An isoleucine on one helix of bacterial aspartate aminotransferase, our target, serves as a meeting point for nonpolar side chains from distant parts of an 87-residue minibinder.

Target sequence: MAYAEFLENRDAYTRLWEFYQEKRDRFLSLIAESRFEVIPCHGTYFQMLGYGAISDVPDIEFARQMITTEGVAAIPPSVFYSTGDDYKVLRFCFAKKDDTLMEAAERLCRI

Starting binder: GKIAELLKRLSELAEEAKEKGGENPEEVEKLIDEVFNVLEQIRKERAKEKAEDESLDEYEFGVNPIISVYIKAIFSQMPKNVIALAV

Computed backbone of the complex, before any changes:
């Protein structure tokens, strides 16, 4: 009983991982021409993108500027680190509808 | 406690976003500043709780499911021209 459910749950995790991997790959393909740097990571729903080639401002300020000037909201990770460390990266959620990802990517490519 | 007060403040900011969304750029920027300031305060309070209860450190980048719900609620009230990839 429990062993069979464990195996079924393992397959579900594999399919979910593949689904989000496909979403991540699509998002990365859409922004390939942008000035953002892809930071390798294994997050399931999030991709870290470096913006150091674009600007030297703190991640909170860059996130604010992106909302007000480009209309794309992403998380500046320094607000979540206990040390407040700022690596000039933003965290993007790619678990979104394809239409949403396409429009956001177009905006990110214009930065 | 303190985190509960901060979560209530996020809820209030979500209501403000509904009232102010997209009409005044300065008000939108102020709202964004307040959201990020509250998130930073939550981060600091969670660091205190982590020191007292190691089991609370479940998220790689400090994102809590409850906080994510409020962030999503706030950004869903932003002007339609803002695409939220934050959560």
């Amino acid at each position: 009983m429990a062993y069979a459910e464990f195996l079924e749950n393992r397959d579900a995790y594999t399919r979910l991982w593949e689904f989000y991997q496909e979403k991540r790959d699509r998002f990365l393909s859409l922004i390939a021409e942008s000035r953002f740097e892809v930071i390798p990571c294994h997050g399931t729903y999030f991709q870290m993108l470096g913006y150091g080639a674009i600007s030297d401002v703190p991640d909170i300020e860059f996130a604010r500027q992106m909302i007000t000037t480009e209309g794309v909201a992403a998380i500046p990770p320094s607000v979540f680190y206990s040390t407040g460390d700022d690596y000039k990266v933003l965290r993007f959620c790619f678990a979104k509808k394809d239409d949403t990802l396409m429009e956001a990517a177009e905006r990110l490519c214009r930065i | 406690g303190k985190i509960a007060e901060l979560l209530k403040r996020l809820s209030e900011l979500a209501e403000e976003a509904k009232e102010k969304g997209g009409e005044n750029p300065e008000e939108v920027e102020k709202l964004i500043d307040e959201v990020f300031n509250v998130l930073e305060q939550i981060r600091k309070e969670r660091a205190k709780e982590k020191a007292e209860d190691e089991s609370l450190d479940e998220y790689e980048f400090g994102v809590n499911p409850i906080i994510s719900v409020y962030i999503k609620a706030i950004f869903s009230q932003m002007p339609k021209n803002v695409i939220a990839l934050a959560v």

That isoleucine, target I67, lies against binder I32, F36, F75 and V82. Nearby, the binder's tail forms backbone hydrogen bonds with target G71, A73 and C93. All structures and binding effects here are computed, and none has been tested experimentally. Each mutant is built from and compared with the incumbent, the best design so far.

## Mutant 1

Problem: Binder A47, in helix 2, only grazes target S82. Is A47E harmful or helpful?

Solution: Neither, apparently: predicted binding is about the same, and the starting design stays. The mutant cannot be placed reliably on the target, so the glutamate's contacts are unknown.

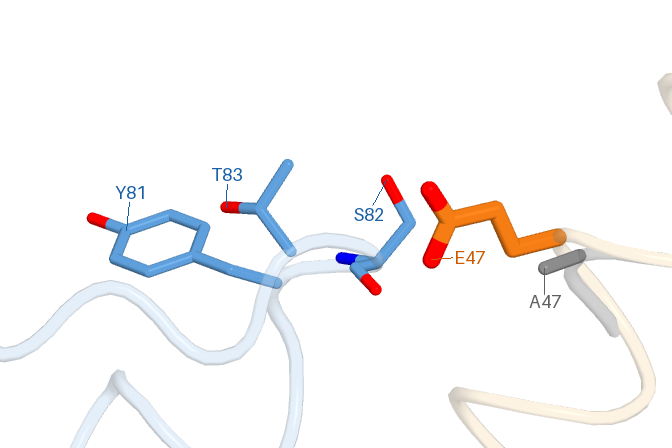
A47E is overlaid on the earlier pose near target Y81, S82 and T83, with the old side chain gray, the new one orange and target residues blue. Dashes in these pictures mark polar contacts in a single prediction; a bond that most other predictions lack is treated as absent in the text.

## Mutant 2

Problem: Binder I32, in helix 2, touches target I67, while L85 in the tail fills a pocket of target F27, V72, F92, K96 and A104. What consequence do I32V and L85F have for binding?

Solution: Essentially none is predicted, and neither change is kept. The pose is too uncertain to show how the smaller valine or the larger ring fits.

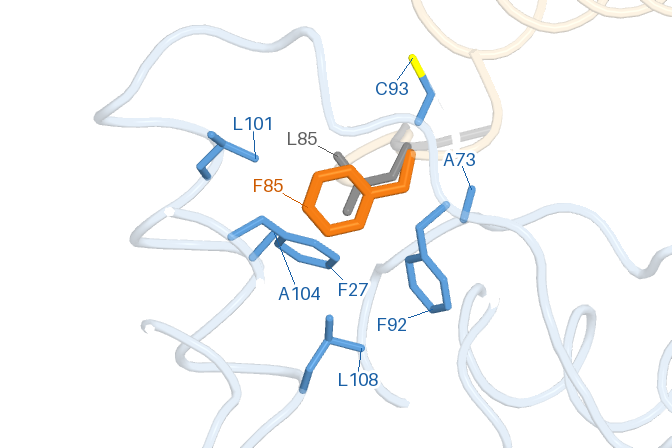
L85F is shown among target F27, A73, F92, C93, L101, A104 and L108.

## Mutant 3

Problem: Binder V63, in helix 4, brushes target F80 and R91, and binder L85 occupies the pocket. If you tried V63I with L85M, what would you anticipate?

Solution: Essentially no change in predicted binding, so the incumbent stays. I63 finds no stable partner. M85 keeps the backbone bonds to target A73 and C93 and the pocket contacts except K96, suggesting that the pocket accepts another nonpolar side chain of similar size.

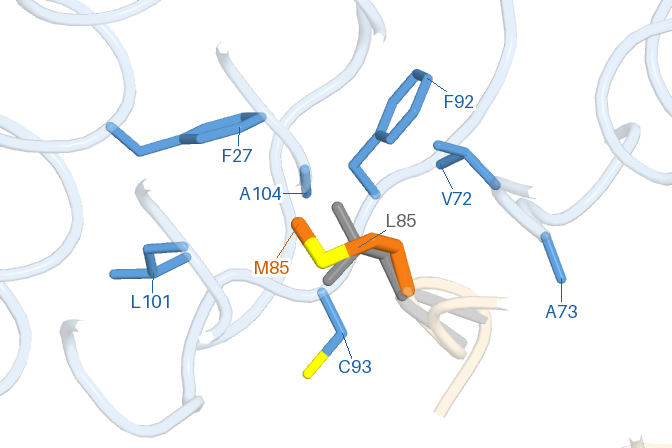
L85M is shown among target F27, V72, A73, F92, C93, L101 and A104.

## Mutant 4

Problem: Binder L39, in helix 2, just reaches target V79. In the tail, A86 bonds to the backbone of target A73 and lies against A74 and I75. Judge the L39A, A86E mutant: does binding drop?

Solution: Yes, it is predicted to drop, and the pair is discarded. No dependable pose emerges. Lost leucine bulk or a charge beside nonpolar target residues could be responsible.

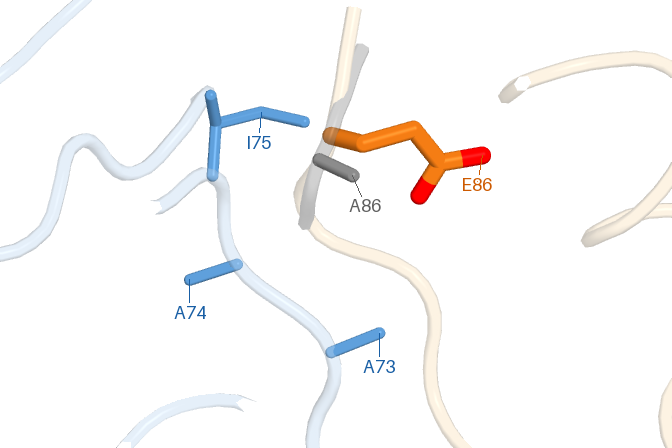
A86E is shown beside target A73, A74 and I75.

## Mutant 5

Problem: Binder M78, in the loop after helix 4, has no lasting contact with the target. Briefly: M78L and binding?

Solution: It improves predicted binding, making this the incumbent. L78 settles against target I67, and binder R43 gains a hydrogen bond to the backbone of target G84. Leucine, branched and less flexible than methionine, probably helps complete the nonpolar cluster around target I67.

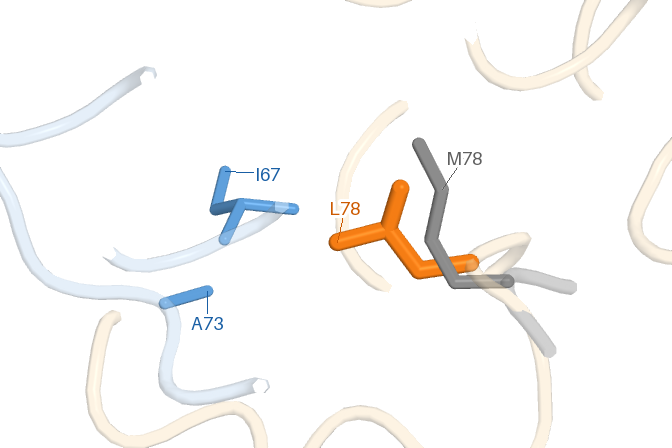
M78L is shown beside target I67 and A73.

## Mutant 6

Problem: Binder R43, in helix 2, lies along target I60, S78 and G84. Binder N64, in helix 4, touches target F80 and hydrogen-bonds to its backbone. What is your verdict on R43Y with N64Y: help, hindrance or neither?

Solution: A hindrance, by prediction, so neither is kept. Y43 retains the bond to target G84 but not the packing there, and Y64 loses the bond to F80. Binder L78 also leaves target I67. These losses seem to outweigh new hydrogen bonds from binder N37 and R46.

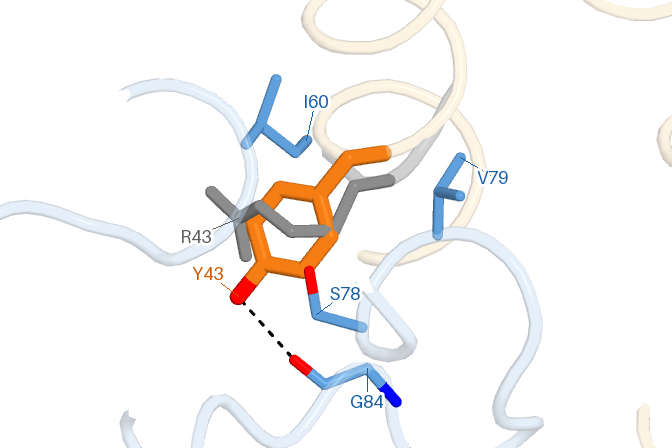
R43Y is shown with target I60, S78, V79 and G84.

## Mutant 7

Problem: In helix 2, binder F36 nestles among target I60, A63, R64, I67 and P76, while binder R46 bonds to the backbone of target V79. Is F36W with R46T harmful or helpful?

Solution: Very harmful, apparently: predicted binding falls steeply, and the incumbent stands. The pose is unreliable, but tryptophan may be too large for this niche, and threonine too short to replace arginine's bond.

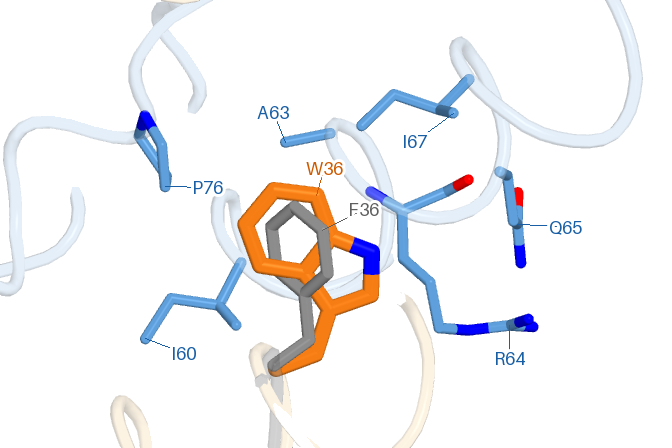
F36W is overlaid on the earlier pose among target I60, A63, R64, Q65, I67 and P76.

## Mutant 8

Problem: In the incumbent, binder I32 rests on target T68, and binder S68, in helix 4, skims target F80. What consequence do I32L and S68E have for binding?

Solution: Predicted binding becomes much stronger, and both changes enter the incumbent. L32 meets target I67, while E68 lies against target F80 and forms a salt bridge with R91. Better nonpolar fit and the pairing of opposite charges may both contribute, though their shares cannot be separated.

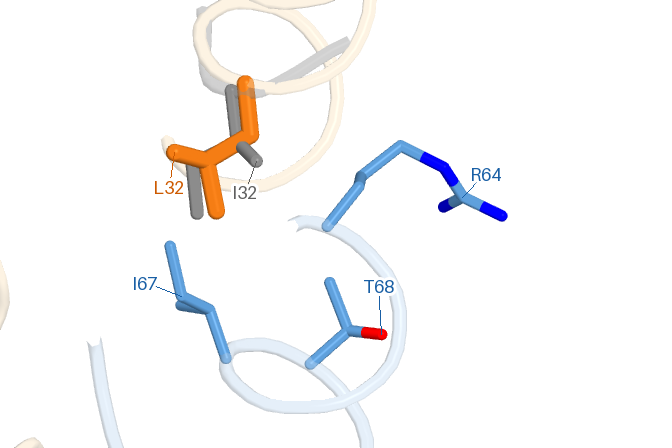
I32L is shown beside target R64, I67 and T68.

## Mutant 9

Problem: Binder R43 now spans target I60, S78, V79 and G84, and binder L78 touches target I67. What would you anticipate from R43Y with L78S?

Solution: A large predicted decline, so both are rejected. No trustworthy pose is available. Small, polar serine probably gives up leucine's nonpolar contact, although the tyrosine may share the blame.

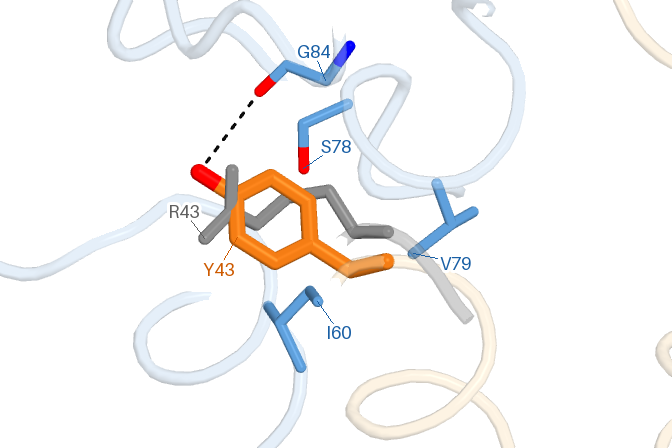
R43Y is shown near target I60, S78, V79 and G84.

## Mutant 10

Problem: Binder R43 hydrogen-bonds to the backbone of target G84, and binder E60, in a loop, to target S82. Judge the R43L, E60R mutant: does binding drop?

Solution: Yes, modelled binding drops, and the incumbent remains. L43 still touches target I60, S78 and G84, but its side chain cannot hydrogen-bond, and R60 has no settled contact. Binder L39 loses target I60, and binder E40 approaches the like-charged target E61. Lost bonds and repulsion plausibly add up.

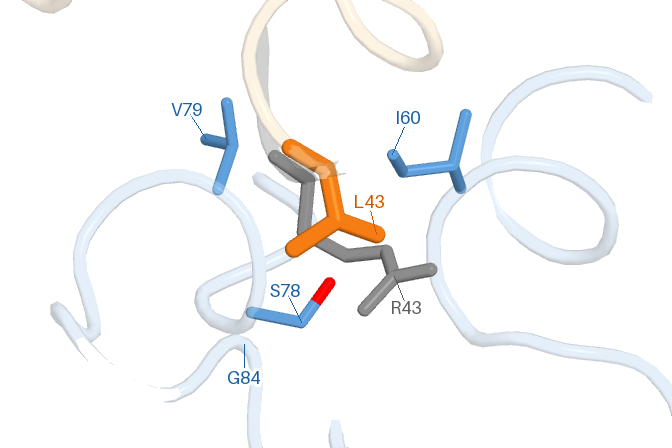
R43L is shown with target I60, S78, V79 and G84.

## Mutant 11

Problem: In the binder's tail, A84 lightly touches target A73 and K96, and L85 sits in the pocket by target F27 and F92. Briefly: A84D plus L85F, and binding?

Solution: The pair improves predicted binding and is carried forward. D84 makes a backbone hydrogen bond with target K96. F85 keeps leucine's contacts and adds target A74 and L101, and binder F75 also reaches A74. The ring may fill the pocket better, but L85F brings no gain alongside I32V in mutant 2, so it cannot take sole credit.

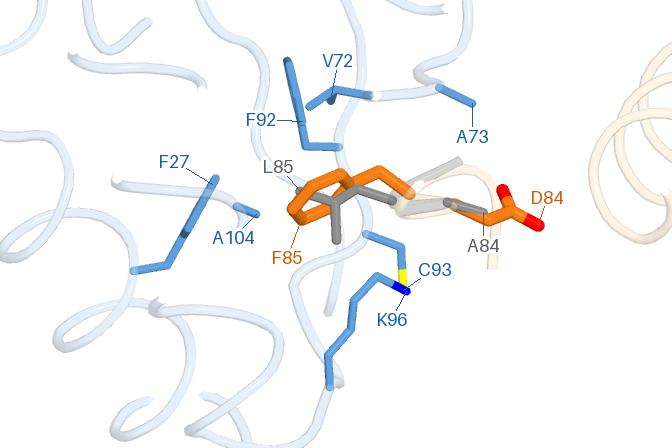
L85F and A84D are shown with target F27, V72, A73, F92, C93, K96 and A104.

## Mutant 12

Problem: Binder L39 now presses against target I60 and V79, while binder A47 grazes target S82, T83 and G84. Your verdict on L39K with A47Y: help, hindrance or neither?

Solution: A severe hindrance in the prediction, so neither is adopted. With no reliable placement, the cause is conjecture: lysine may bury a charge against nonpolar side chains, or tyrosine may crowd the target loop.

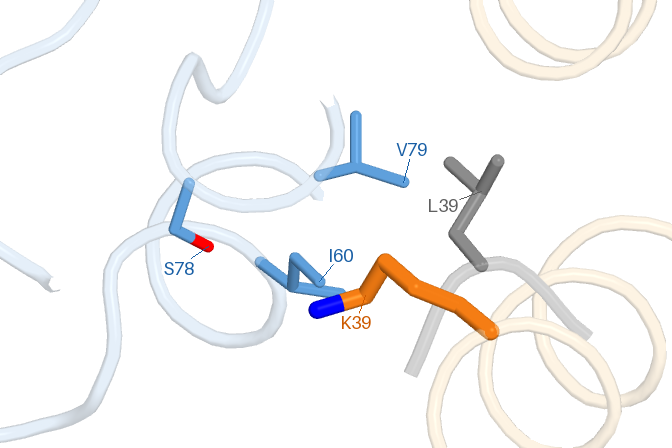
L39K is overlaid on the earlier pose near target I60, S78 and V79.

## Mutant 13

Problem: Binder D57, in helix 3, hydrogen-bonds to target S82, and binder N64 to the backbone of target F80. Is D57L with N64F harmful or helpful?

Solution: Harmful, according to the model, and the incumbent holds. L57 loses steady contact, F64 touches target F80 without bonding to it, and binder F75 loses target A74. Nonpolar bulk seems a poor substitute for these hydrogen bonds.

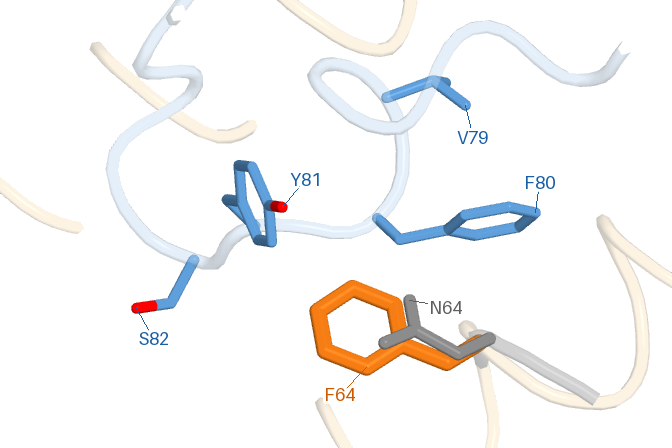
N64F is shown beside target V79, F80, Y81 and S82.

## Mutant 14

Problem: Binder K18, in helix 1, and L56, in helix 3, make no persistent target contact. What consequence do K18A and L56I have for binding?

Solution: None to speak of is predicted, and the incumbent stays. Neither new side chain engages the target, which probably explains the result.

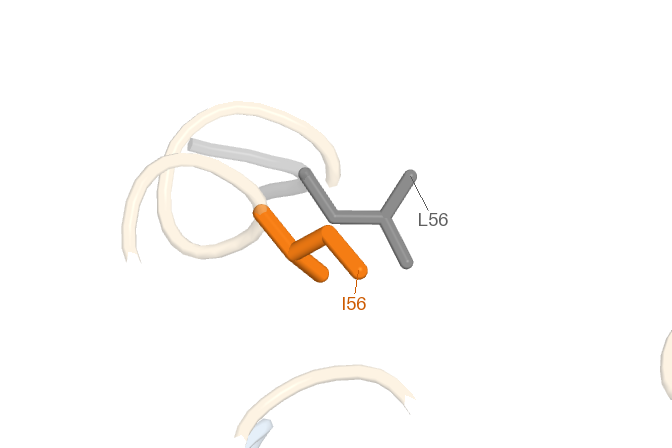
L56I is shown with no target residue close enough to draw.

## Mutant 15

Problem: Binder R43 covers target I60, S78, V79 and G84, and the binder's terminal V87 makes a backbone hydrogen bond to target K96. If you tried R43K with V87N, what would you anticipate?

Solution: Essentially no change in computed binding, so neither is retained. K43 loses target V79 but keeps the bond to G84, adding a hydrogen bond to S78 and a salt bridge with D86. N87 preserves the backbone bond. Lysine, also long and positive, appears able to stand in for arginine.

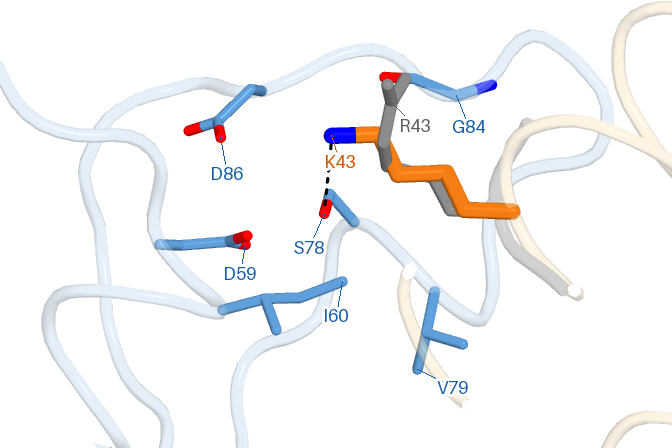
R43K is shown with target D59, I60, S78, V79, G84 and D86.

## Mutant 16

Problem: Binder L39 contacts target I60 and V79, and V82 in the tail contacts target I67 and G71. Judge the L39A, V82E mutant: does binding drop?

Solution: Yes, predicted binding drops sharply, and the pair is set aside. The pose is uncertain. Alanine may leave a gap, while glutamate would bring a charge into the nonpolar cluster around target I67.

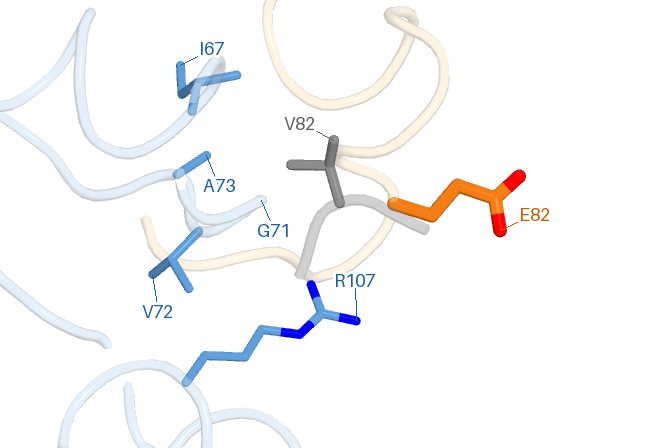
V82E is overlaid on the earlier pose near target I67, G71, V72, A73 and R107.

## Mutant 17

Problem: Binder R43 lies across target I60, S78 and V79 and bonds to G84, while binder A86 rests on target I75. Briefly: R43Q plus A86W, and binding?

Solution: The pair greatly impairs predicted binding and is dropped. Yet Q43 keeps arginine's contacts, and W86 adds target A74, P76 and F80, plus a backbone bond to A73. Elsewhere, binder L39, I42 and D57 lose their links to target I60, V79 and S82, respectively. Tryptophan's bulk or the missing charge may shift the binder, but the contacts do not fully explain so large a decline.

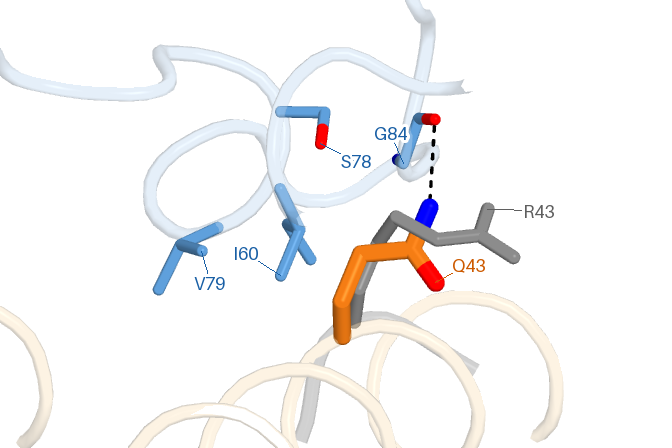
R43Q is shown with target I60, S78, V79 and G84.

## What the target wants

The best design is mutant 11, which carries I32L, S68E, M78L, A84D and L85F. It is predicted to bind far better than the start, and its interface is modelled with confidence.

Final binder: GKIAELLKRLSELAEEAKEKGGENPEEVEKLLDEVFNVLEQIRKERAKEKAEDESLDEYEFGVNPIIEVYIKAIFSQLPKNVIDFAV

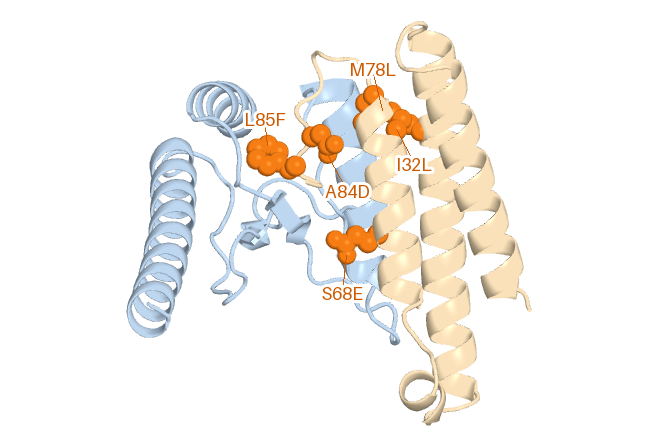
The final complex shows the target in pale blue and the binder in pale orange, with side chains that differ from the start as orange spheres.

The predictions favor a nonpolar collar around target I67, made of binder L32, F36, F75, L78 and V82, with binder L39 covering target I60 and V79. They also favor a tail whose backbone pairs with target G71, A73 and C93 and places a large nonpolar residue at binder position 85, next to D84 in the best design.

Polar partners complete the preferred interface: binder D33 and E68 pair with target R64 and R91, respectively, while binder D57 and N64 hydrogen-bond to target S82 and the F80 backbone. Binder position 43 fares best with arginine or lysine.

The predictions disfavor mutants that shrink or charge binder L39, make positions 78 or 82 polar, enlarge F36 or A86, or trade hydrogen bonds for nonpolar bulk. Each of these cautions rests on paired changes, so the blame assigned to any single position is an inference.